Biochemist: The target is a Campylobacter protein containing a type IV restriction endonuclease Mrr domain: MQEIKQENQVKTNQEKRVFGLAKSRKDNKESNYQKGRKYELYIKNFFENKEYKVYPKGYIEKRKDGGIDLIAYKNNEMALIQCKNWTNPPKQKELKVFVINCDLYINQNKDKIKDKTIRKLFITSNSKQDYGVKCFLEEYNKQNDIKIEYIIINTED

The starting design is a 64-residue minibinder: QSFSEEDDKEAFALFKKFWFEYQQGNYKEASKVLEKTYKLLMKVANSEKERRQVKFKKRMMKNL

Predicted structure:
């Protein structure tokens, strides 16, 4: 095997040194970013197969303005989506931050959402749900018009 | 919500500052900003339902 690390140009900033054939040779560990990115793409495809149009917000905007990974549109529905592909079940803190970021988005984009039915979708590949998260979801959804939907979607490996 | 343009700008700035502090790991500061945010949202709430929702969120989000 060989890795072509093309020589580097002085145009330094986003230069990658692969010229035609580099591949990672020691990938016992896919980075957390790569795992998260693959899951986001899987979820994007999942929704597109259900005829949603999906904006990959986290990827396009480089996470500068919140923890919303995808926005999916179908009819008058607008789903704000965060995806977690974690070994352990997500905790309450992640759900709390998710809904804060959703509320930020809603407040910032009142004109875009004016005639939309908003959904808040927290999607995870882990089939266990933390008990504290279950309690948080029940209490939040009892008190708020726009519910959090906690959805488990396993990947097909 | 239905209120002064200045209140809307202030709420937006507070949410944005919350996210900035949270990403930096400044959780105590992020929580302080969030308290200010919900205090402002309570000020501008115009129904009993909105007030209850803001109050719930303030309690629920305390001490992230």
């Amino acid at each position: 095997m060989q890795e072509i690390k093309q020589e580097n140009q002085v145009k330094t900033n986003q230069e990658k040194r692969v010229f035609g054939l580099a591949k990672s040779r020691k990938d016992n560990k896919e980075s957390n970013y790569q795992k998260g990115r693959k899951y986001e793409l899987y979820i994007k495809n999942f929704f597109e197969n259900k005829e949603y149009k999906v904006y990959p917000k986290g990827y396009i905007e480089k996470r500068k303005d919140g923890g919303i990974d995808l926005i999916a549109y179908k009819n008058n529905e607008m789903a704000l989506i965060q995806c977690k592909n974690w070994t352990n079940p997500p905790k309450q803190k992640e759900l709390k931050v998710f809904v804060i970021n959703c509320d930020l988005y809603i407040n910032q984009n009142k004109d875009k959402i004016k005639d939309k039915t908003i959904r808040k979708l927290f999607i995870t590949s882990n089939s266990k749900q933390d008990y504290g998260v279950k309690c948080f979801l029940e209490e939040y959804n009892k008190q708020n018009d726009i519910k959090i939907e906690y959805i488990i979607i396993n990947t097909e490996d | 919500q239905s209120f002064s343009e200045e209140d809307d700008k202030e709420a937006f700035a507070l949410f944005k500052k919350f996210w900035f502090e949270y990403q930096q790991g400044n959780y105590k500061e992020a929580s302080k900003v969030l308290e200010k945010t919900y205090k402002l949202l309570m000020k501008v709430a115009n129904s009993e339902k909105e007030r209850r929702q803001v109050k719930f969120k303030k309690r629920m989000m305390k001490n992230l």

Where do they meet?

Structural biologist: Every structure and binding outcome here is computed, not measured. Binder helix 1 lays aromatic side chains along target Val97, Ile100 and Leu104. Helix 3 covers target Lys96, Phe136, Tyr140 and their neighbours, and salt bridges reach target Asp103, Lys110 and Asp145.

Biochemist: How does K16R/F56L/M61P fare?

Structural biologist: It is far inferior to the start by the score, with no reliable binding pose. Originally, binder Phe56 rests on target Glu139, Tyr140 and Gln143, Met61 meets target Lys96 and Ile100, and Lys16 grazes target Leu104. Proline may disrupt helix 3, but its effect isn't isolated.

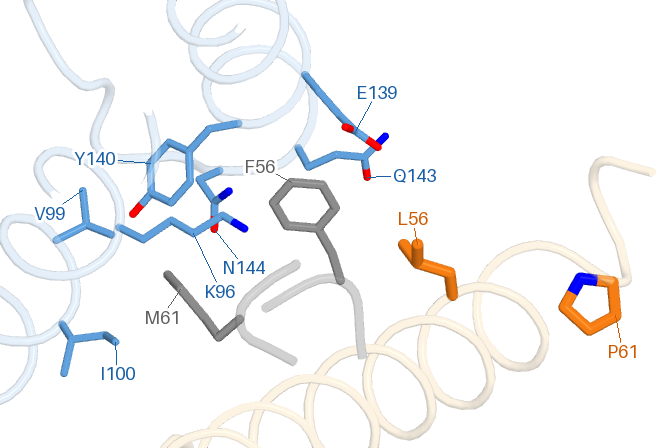
F56L and M61P overlaid on the earlier pose near target Tyr140 and Ile100, with old side chains gray, new ones orange and target residues blue. Each close-up shows one of several predicted models, with close polar atoms joined by dashes; the text goes by what most predictions agree on, which may be fewer bonds.

Biochemist: What about L34N/F56M/M60R?

Structural biologist: By the score, far inferior, and its placement is uncertain. Binder Leu34 normally touches target Ile100, and Met60 lies against target Phe136 and Tyr140. Polar replacements probably suit these greasy surfaces poorly, and the Phe56 ring goes too.

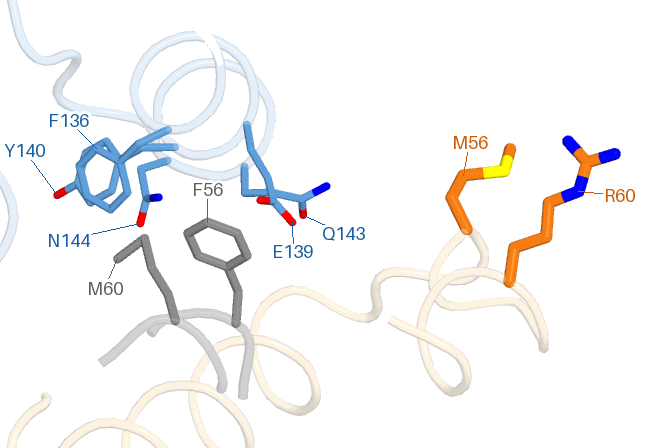
M60R and F56M overlaid on the earlier pose beside target Phe136 and Tyr140.

Biochemist: And F12N/W19Y/Y22W?

Structural biologist: That design is inferior by the score, without a dependable pose. At the start, binder Phe12 covers target Leu104 and Gln108, while Trp19 and Tyr22 share target Val97. Removing one ring and resizing two may spoil the fit of helix 1.

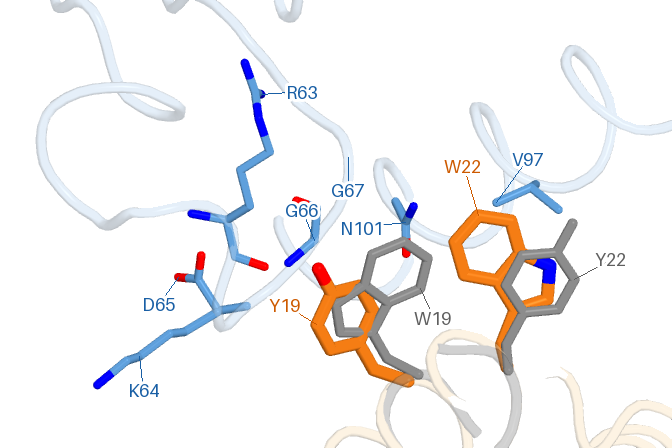
W19Y and Y22W overlaid on the earlier pose near target Val97 and Asn101.

Biochemist: What does Q1N do?

Structural biologist: The score is essentially unchanged. Neither amide at the binder's tip holds a lasting contact, and packing shifts a little elsewhere. The start remains the best design so far.

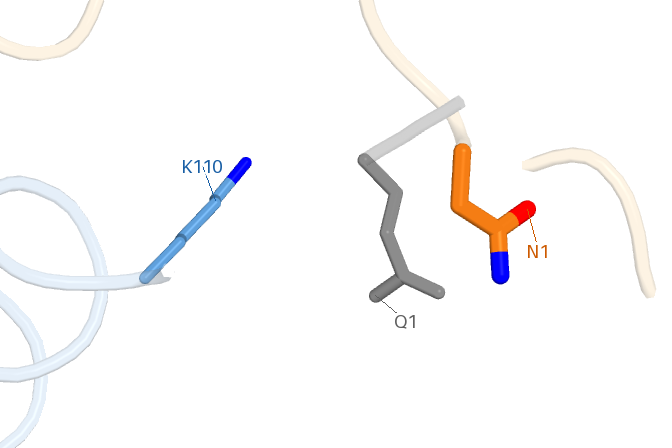
Q1N with target Lys110.

Biochemist: And F56L alone?

Structural biologist: It proves inferior by the score, with no trustworthy pose. Leucine is hydrophobic too, so the surface around target Tyr140 seems to prefer a broad, flat ring.

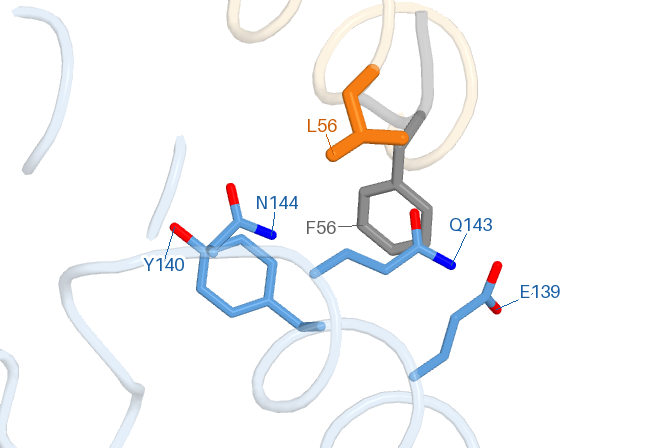
F56L beside target Glu139, Tyr140 and Gln143.

Biochemist: How about Q53R?

Structural biologist: This is far superior by the score and becomes the best design so far. Binder Gln53 only brushes target Gln143, Asn144 and Asp145. Arginine hydrogen-bonds to that Gln143's backbone and forms a salt bridge with Asp145, plausibly thanks to its reach and charge. Binder Trp19 also gains target Ile100 and a hydrogen bond to Asn101, while leaving target Asp65 and Gly66.

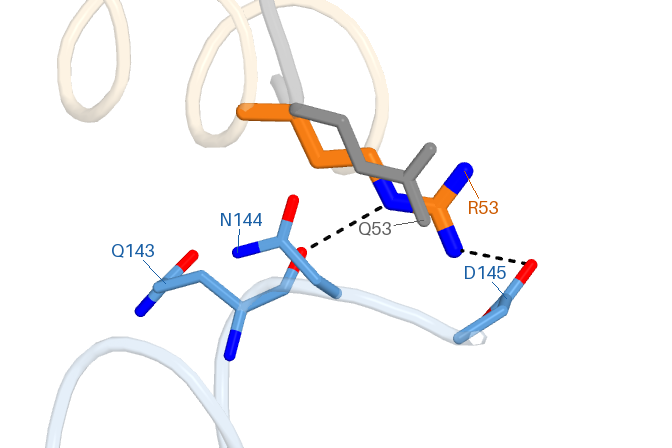
Q53R beside target Gln143, Asn144 and Asp145.

Biochemist: What happens on adding K9R/T37K/K57Y?

Structural biologist: The design is far superior by the score, so all three changes carry forward with Q53R. Binder Lys57, by now only skimming target Asp103 and Asn144, becomes a tyrosine that lies against Asp103 and hydrogen-bonds to it. Binder positions 9 and 37 hold no stable contacts before or after, making Tyr57 the likeliest cause, though it isn't tested alone.

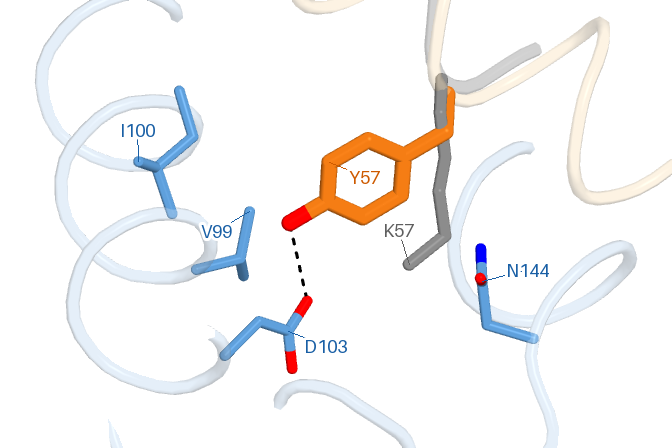
K57Y near target Asp103 and Asn144.

Biochemist: And Q24K on that background?

Structural biologist: It is about level by the score and isn't kept. Neither side chain engages the target consistently.

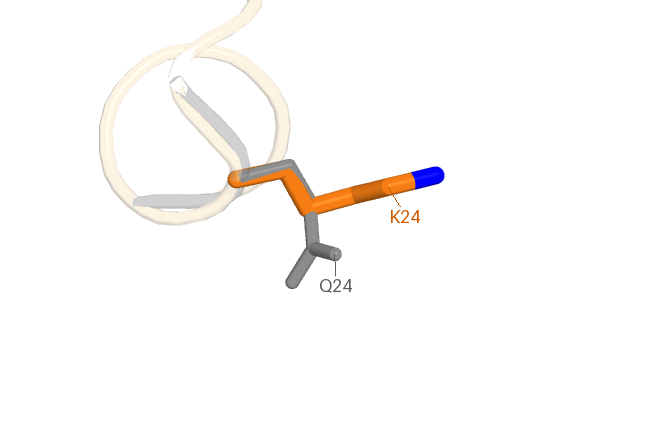
Q24K, with no target residue close enough to draw.

Biochemist: What of F12A/K49R/F56H?

Structural biologist: Far inferior by the score, with no clear pose. Alanine removes the binder ring covering target Leu104, and histidine offers target Tyr140 a smaller, more polar partner. Arginine keeps the charge that pairs binder Lys49 with target Asp145, so I suspect the ring changes more.

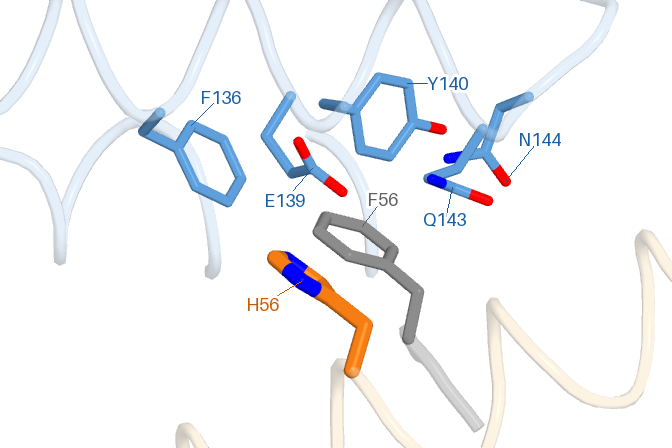
F56H overlaid on the earlier pose near target Glu139, Tyr140 and Gln143.

Biochemist: How does Q23K compare?

Structural biologist: The score hardly moves, and glutamine stays. Binder Gln23 bonds to the backbone of target Arg63 at the start, but has no persistent contact in the best design so far. Lysine finds none either.

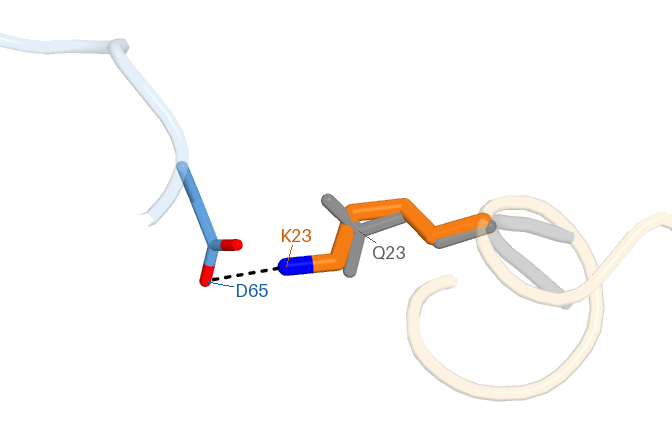
Q23K with target Asp65.

Biochemist: And K17E/K39R/K58Y?

Structural biologist: Roughly equal by the score, and not adopted. None of these positions steadily touches the target, before or after. Elsewhere, binder Tyr57 replaces Met60 against target Tyr140, and binder Asp8 loses its salt bridge to target Lys110, suggesting some tolerance there.

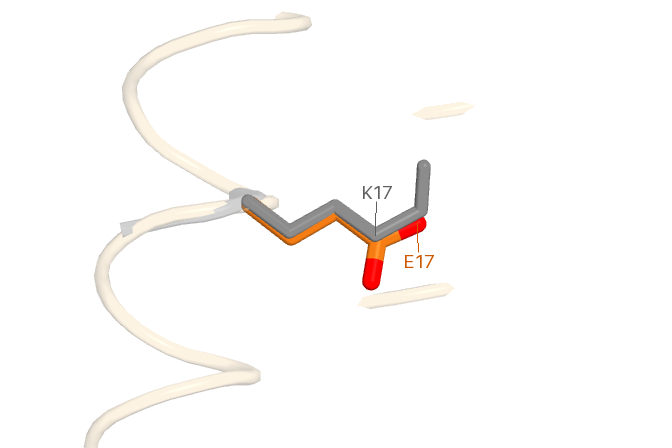
K17E, with no target residue close enough to draw.

Biochemist: What comes of Y57H/R59K/N63K?

Structural biologist: By the score it is inferior. Binder His57 hydrogen-bonds to target Asn144, giving up tyrosine's hold on target Asp103. Position 59 loses a glancing touch on target Glu139, while 63 keeps its backbone bond to target Lys96. Binder Asp8 loses its salt bridge, although Arg53 recovers polar contacts that have lapsed in the best design so far. Losing tyrosine may outweigh that recovery.

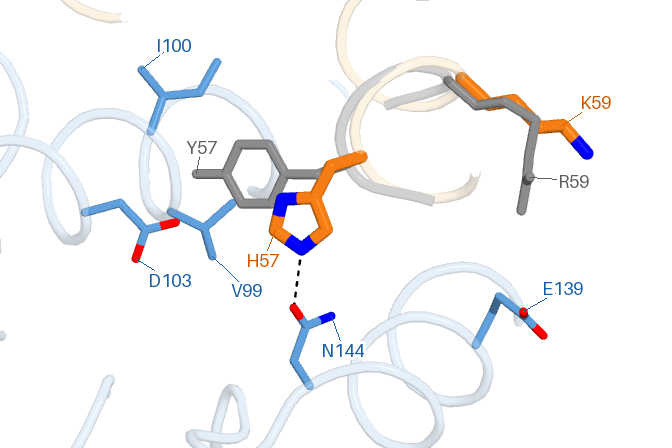
Y57H and R59K near target Asp103, Glu139 and Asn144.

Biochemist: And F20E?

Structural biologist: It comes out about even by the score and isn't retained. The chemistry differs sharply, but neither residue has a regular partner on the target.

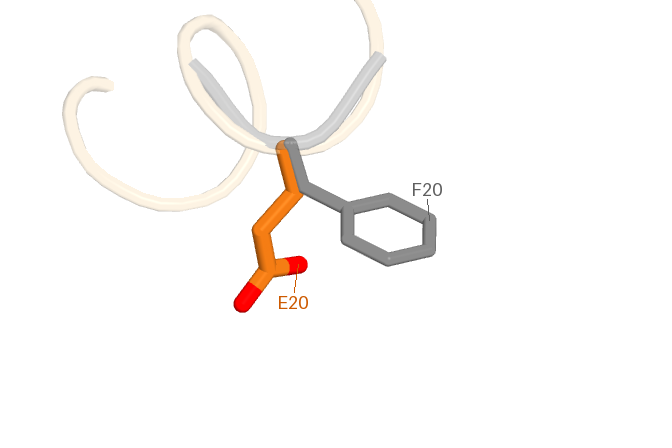
F20E, with no target residue close enough to draw.

Biochemist: What does F56L do with Arg53 and Tyr57 in the binder?

Structural biologist: Here it is far inferior by the score, and again the pose is unresolved. Those additions apparently cannot make up for the ring against target Glu139, Tyr140 and Gln143.

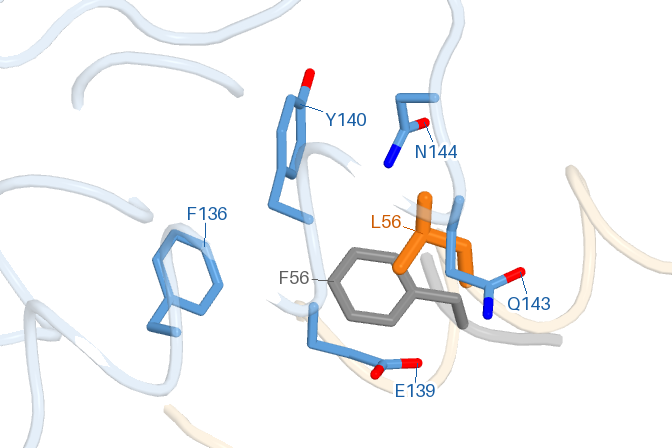
F56L overlaid on the earlier pose beside target Glu139, Tyr140 and Gln143.

Biochemist: How about F12M/R53N/M61F?

Structural biologist: This design is far inferior by the score. Binder Phe12 spans target Leu104, Asn107 and Gln108, whereas methionine keeps only Asn107. Position 53 trades packing against target Asn144 for a bond to the target's Gln143 backbone, and Phe61 settles on target Ile100, which methionine only grazes. Binder Tyr57 switches its hydrogen bond from target Asp103 to Asn144. Thinner coverage around target Asp103 and Leu104 may be the cost, but the changes can't be separated.

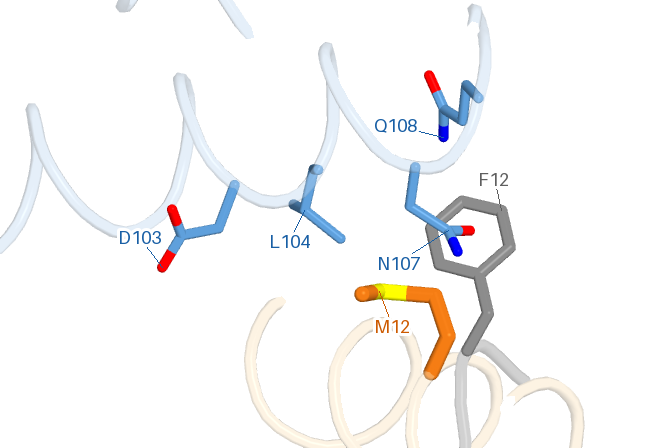
F12M beside target Leu104, Asn107 and Gln108.

Biochemist: And D8E/K49R/F56E?

Structural biologist: The score marks it far inferior, and no convincing pose emerges. The first two changes preserve the charges that pair with target Lys110 and Asp145. The third replaces a ring with an acid near target Glu139, probably adding repulsion to lost packing.

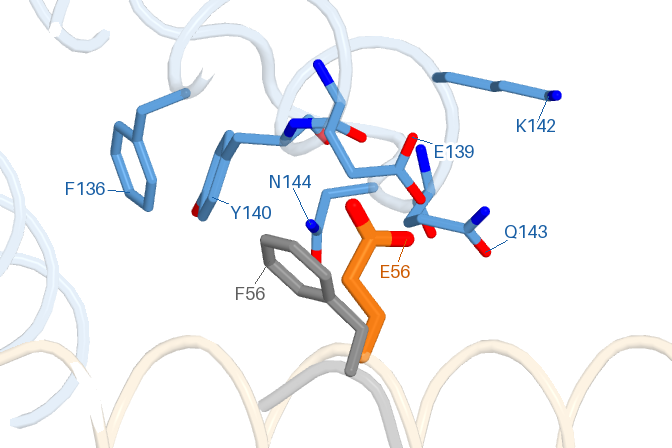
F56E overlaid on the earlier pose near target Glu139 and Tyr140.

Biochemist: What about F12E/K49W/R52M?

Structural biologist: It is far inferior by the score and can't be placed reliably. Binder Glu12 would put charge beside target Leu104, and Trp49 cannot form lysine's salt bridge with target Asp145. Either might matter more than losing binder Arg52's faint contact with target Gln143.

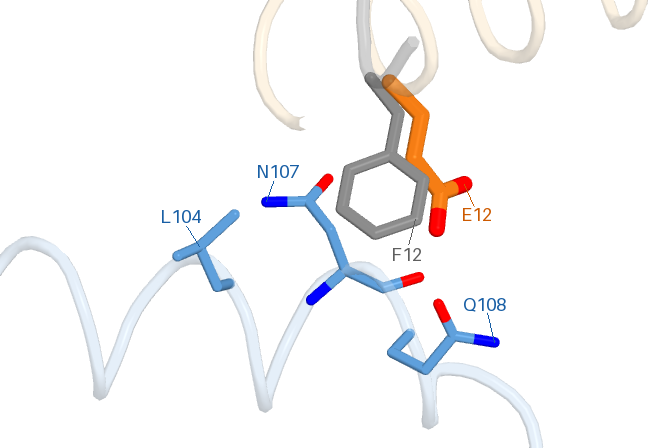
F12E overlaid on the earlier pose near target Leu104, Asn107 and Gln108.

Biochemist: And L64N?

Structural biologist: Far inferior by the score, with no settled pose. The binder's terminal leucine leans on target Lys96 and Ile100. A polar amide presumably covers that lysine's carbon chain and the isoleucine poorly.

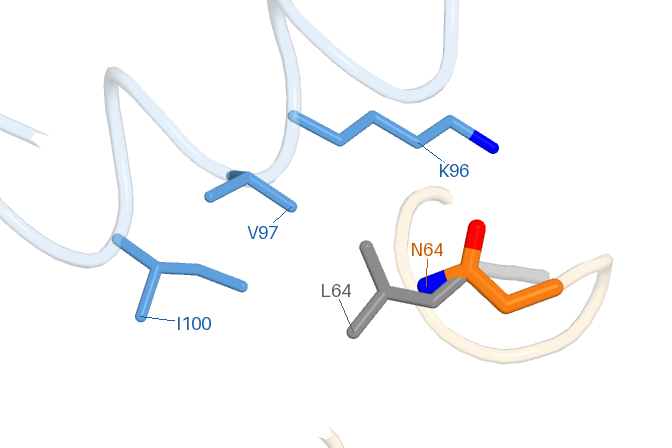
L64N beside target Lys96, Val97 and Ile100.

Biochemist: Which design is best overall?

Structural biologist: The one carrying K9R/T37K/Q53R/K57Y, far superior to the start by the score, with a confidently predicted interface: QSFSEEDDREAFALFKKFWFEYQQGNYKEASKVLEKKYKLLMKVANSEKERRRVKFYKRMMKNL

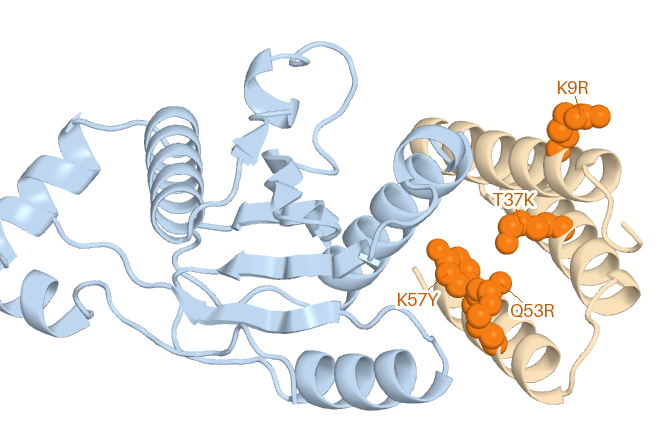
The whole final complex, with the target pale blue, the binder pale orange and side chains that differ from the start as orange spheres.

Biochemist: So what does this target want from a binder?

Structural biologist: The predictions favor a hydrophobic face with well-placed polar partners. Single changes support phenylalanine at binder position 56 against target Tyr140, leucine at 64 against target Lys96 and Ile100, and arginine at 53. That arginine ends up resting on target Asn144, so its salt bridge may not be the whole explanation.

Combined changes suggest keeping binder Phe12 over target Leu104, Tyr57 bonded to target Asp103, and Met60 against target Phe136 and Tyr140. The modelled interface also has binder Phe15 and Trp19 covering target Ile100 and Leu104, with binder Asp8 and Lys49 pairing with target Lys110 and Asp145.

The predictions disfavor leucine at 56 and asparagine at 64 and, less directly, smaller or polar residues at 12 and 56, charge at 60, and proline in helix 3. Binder positions without steady contacts, such as 1, 20, 23 and 24, tolerate the changes tried but gain nothing from them.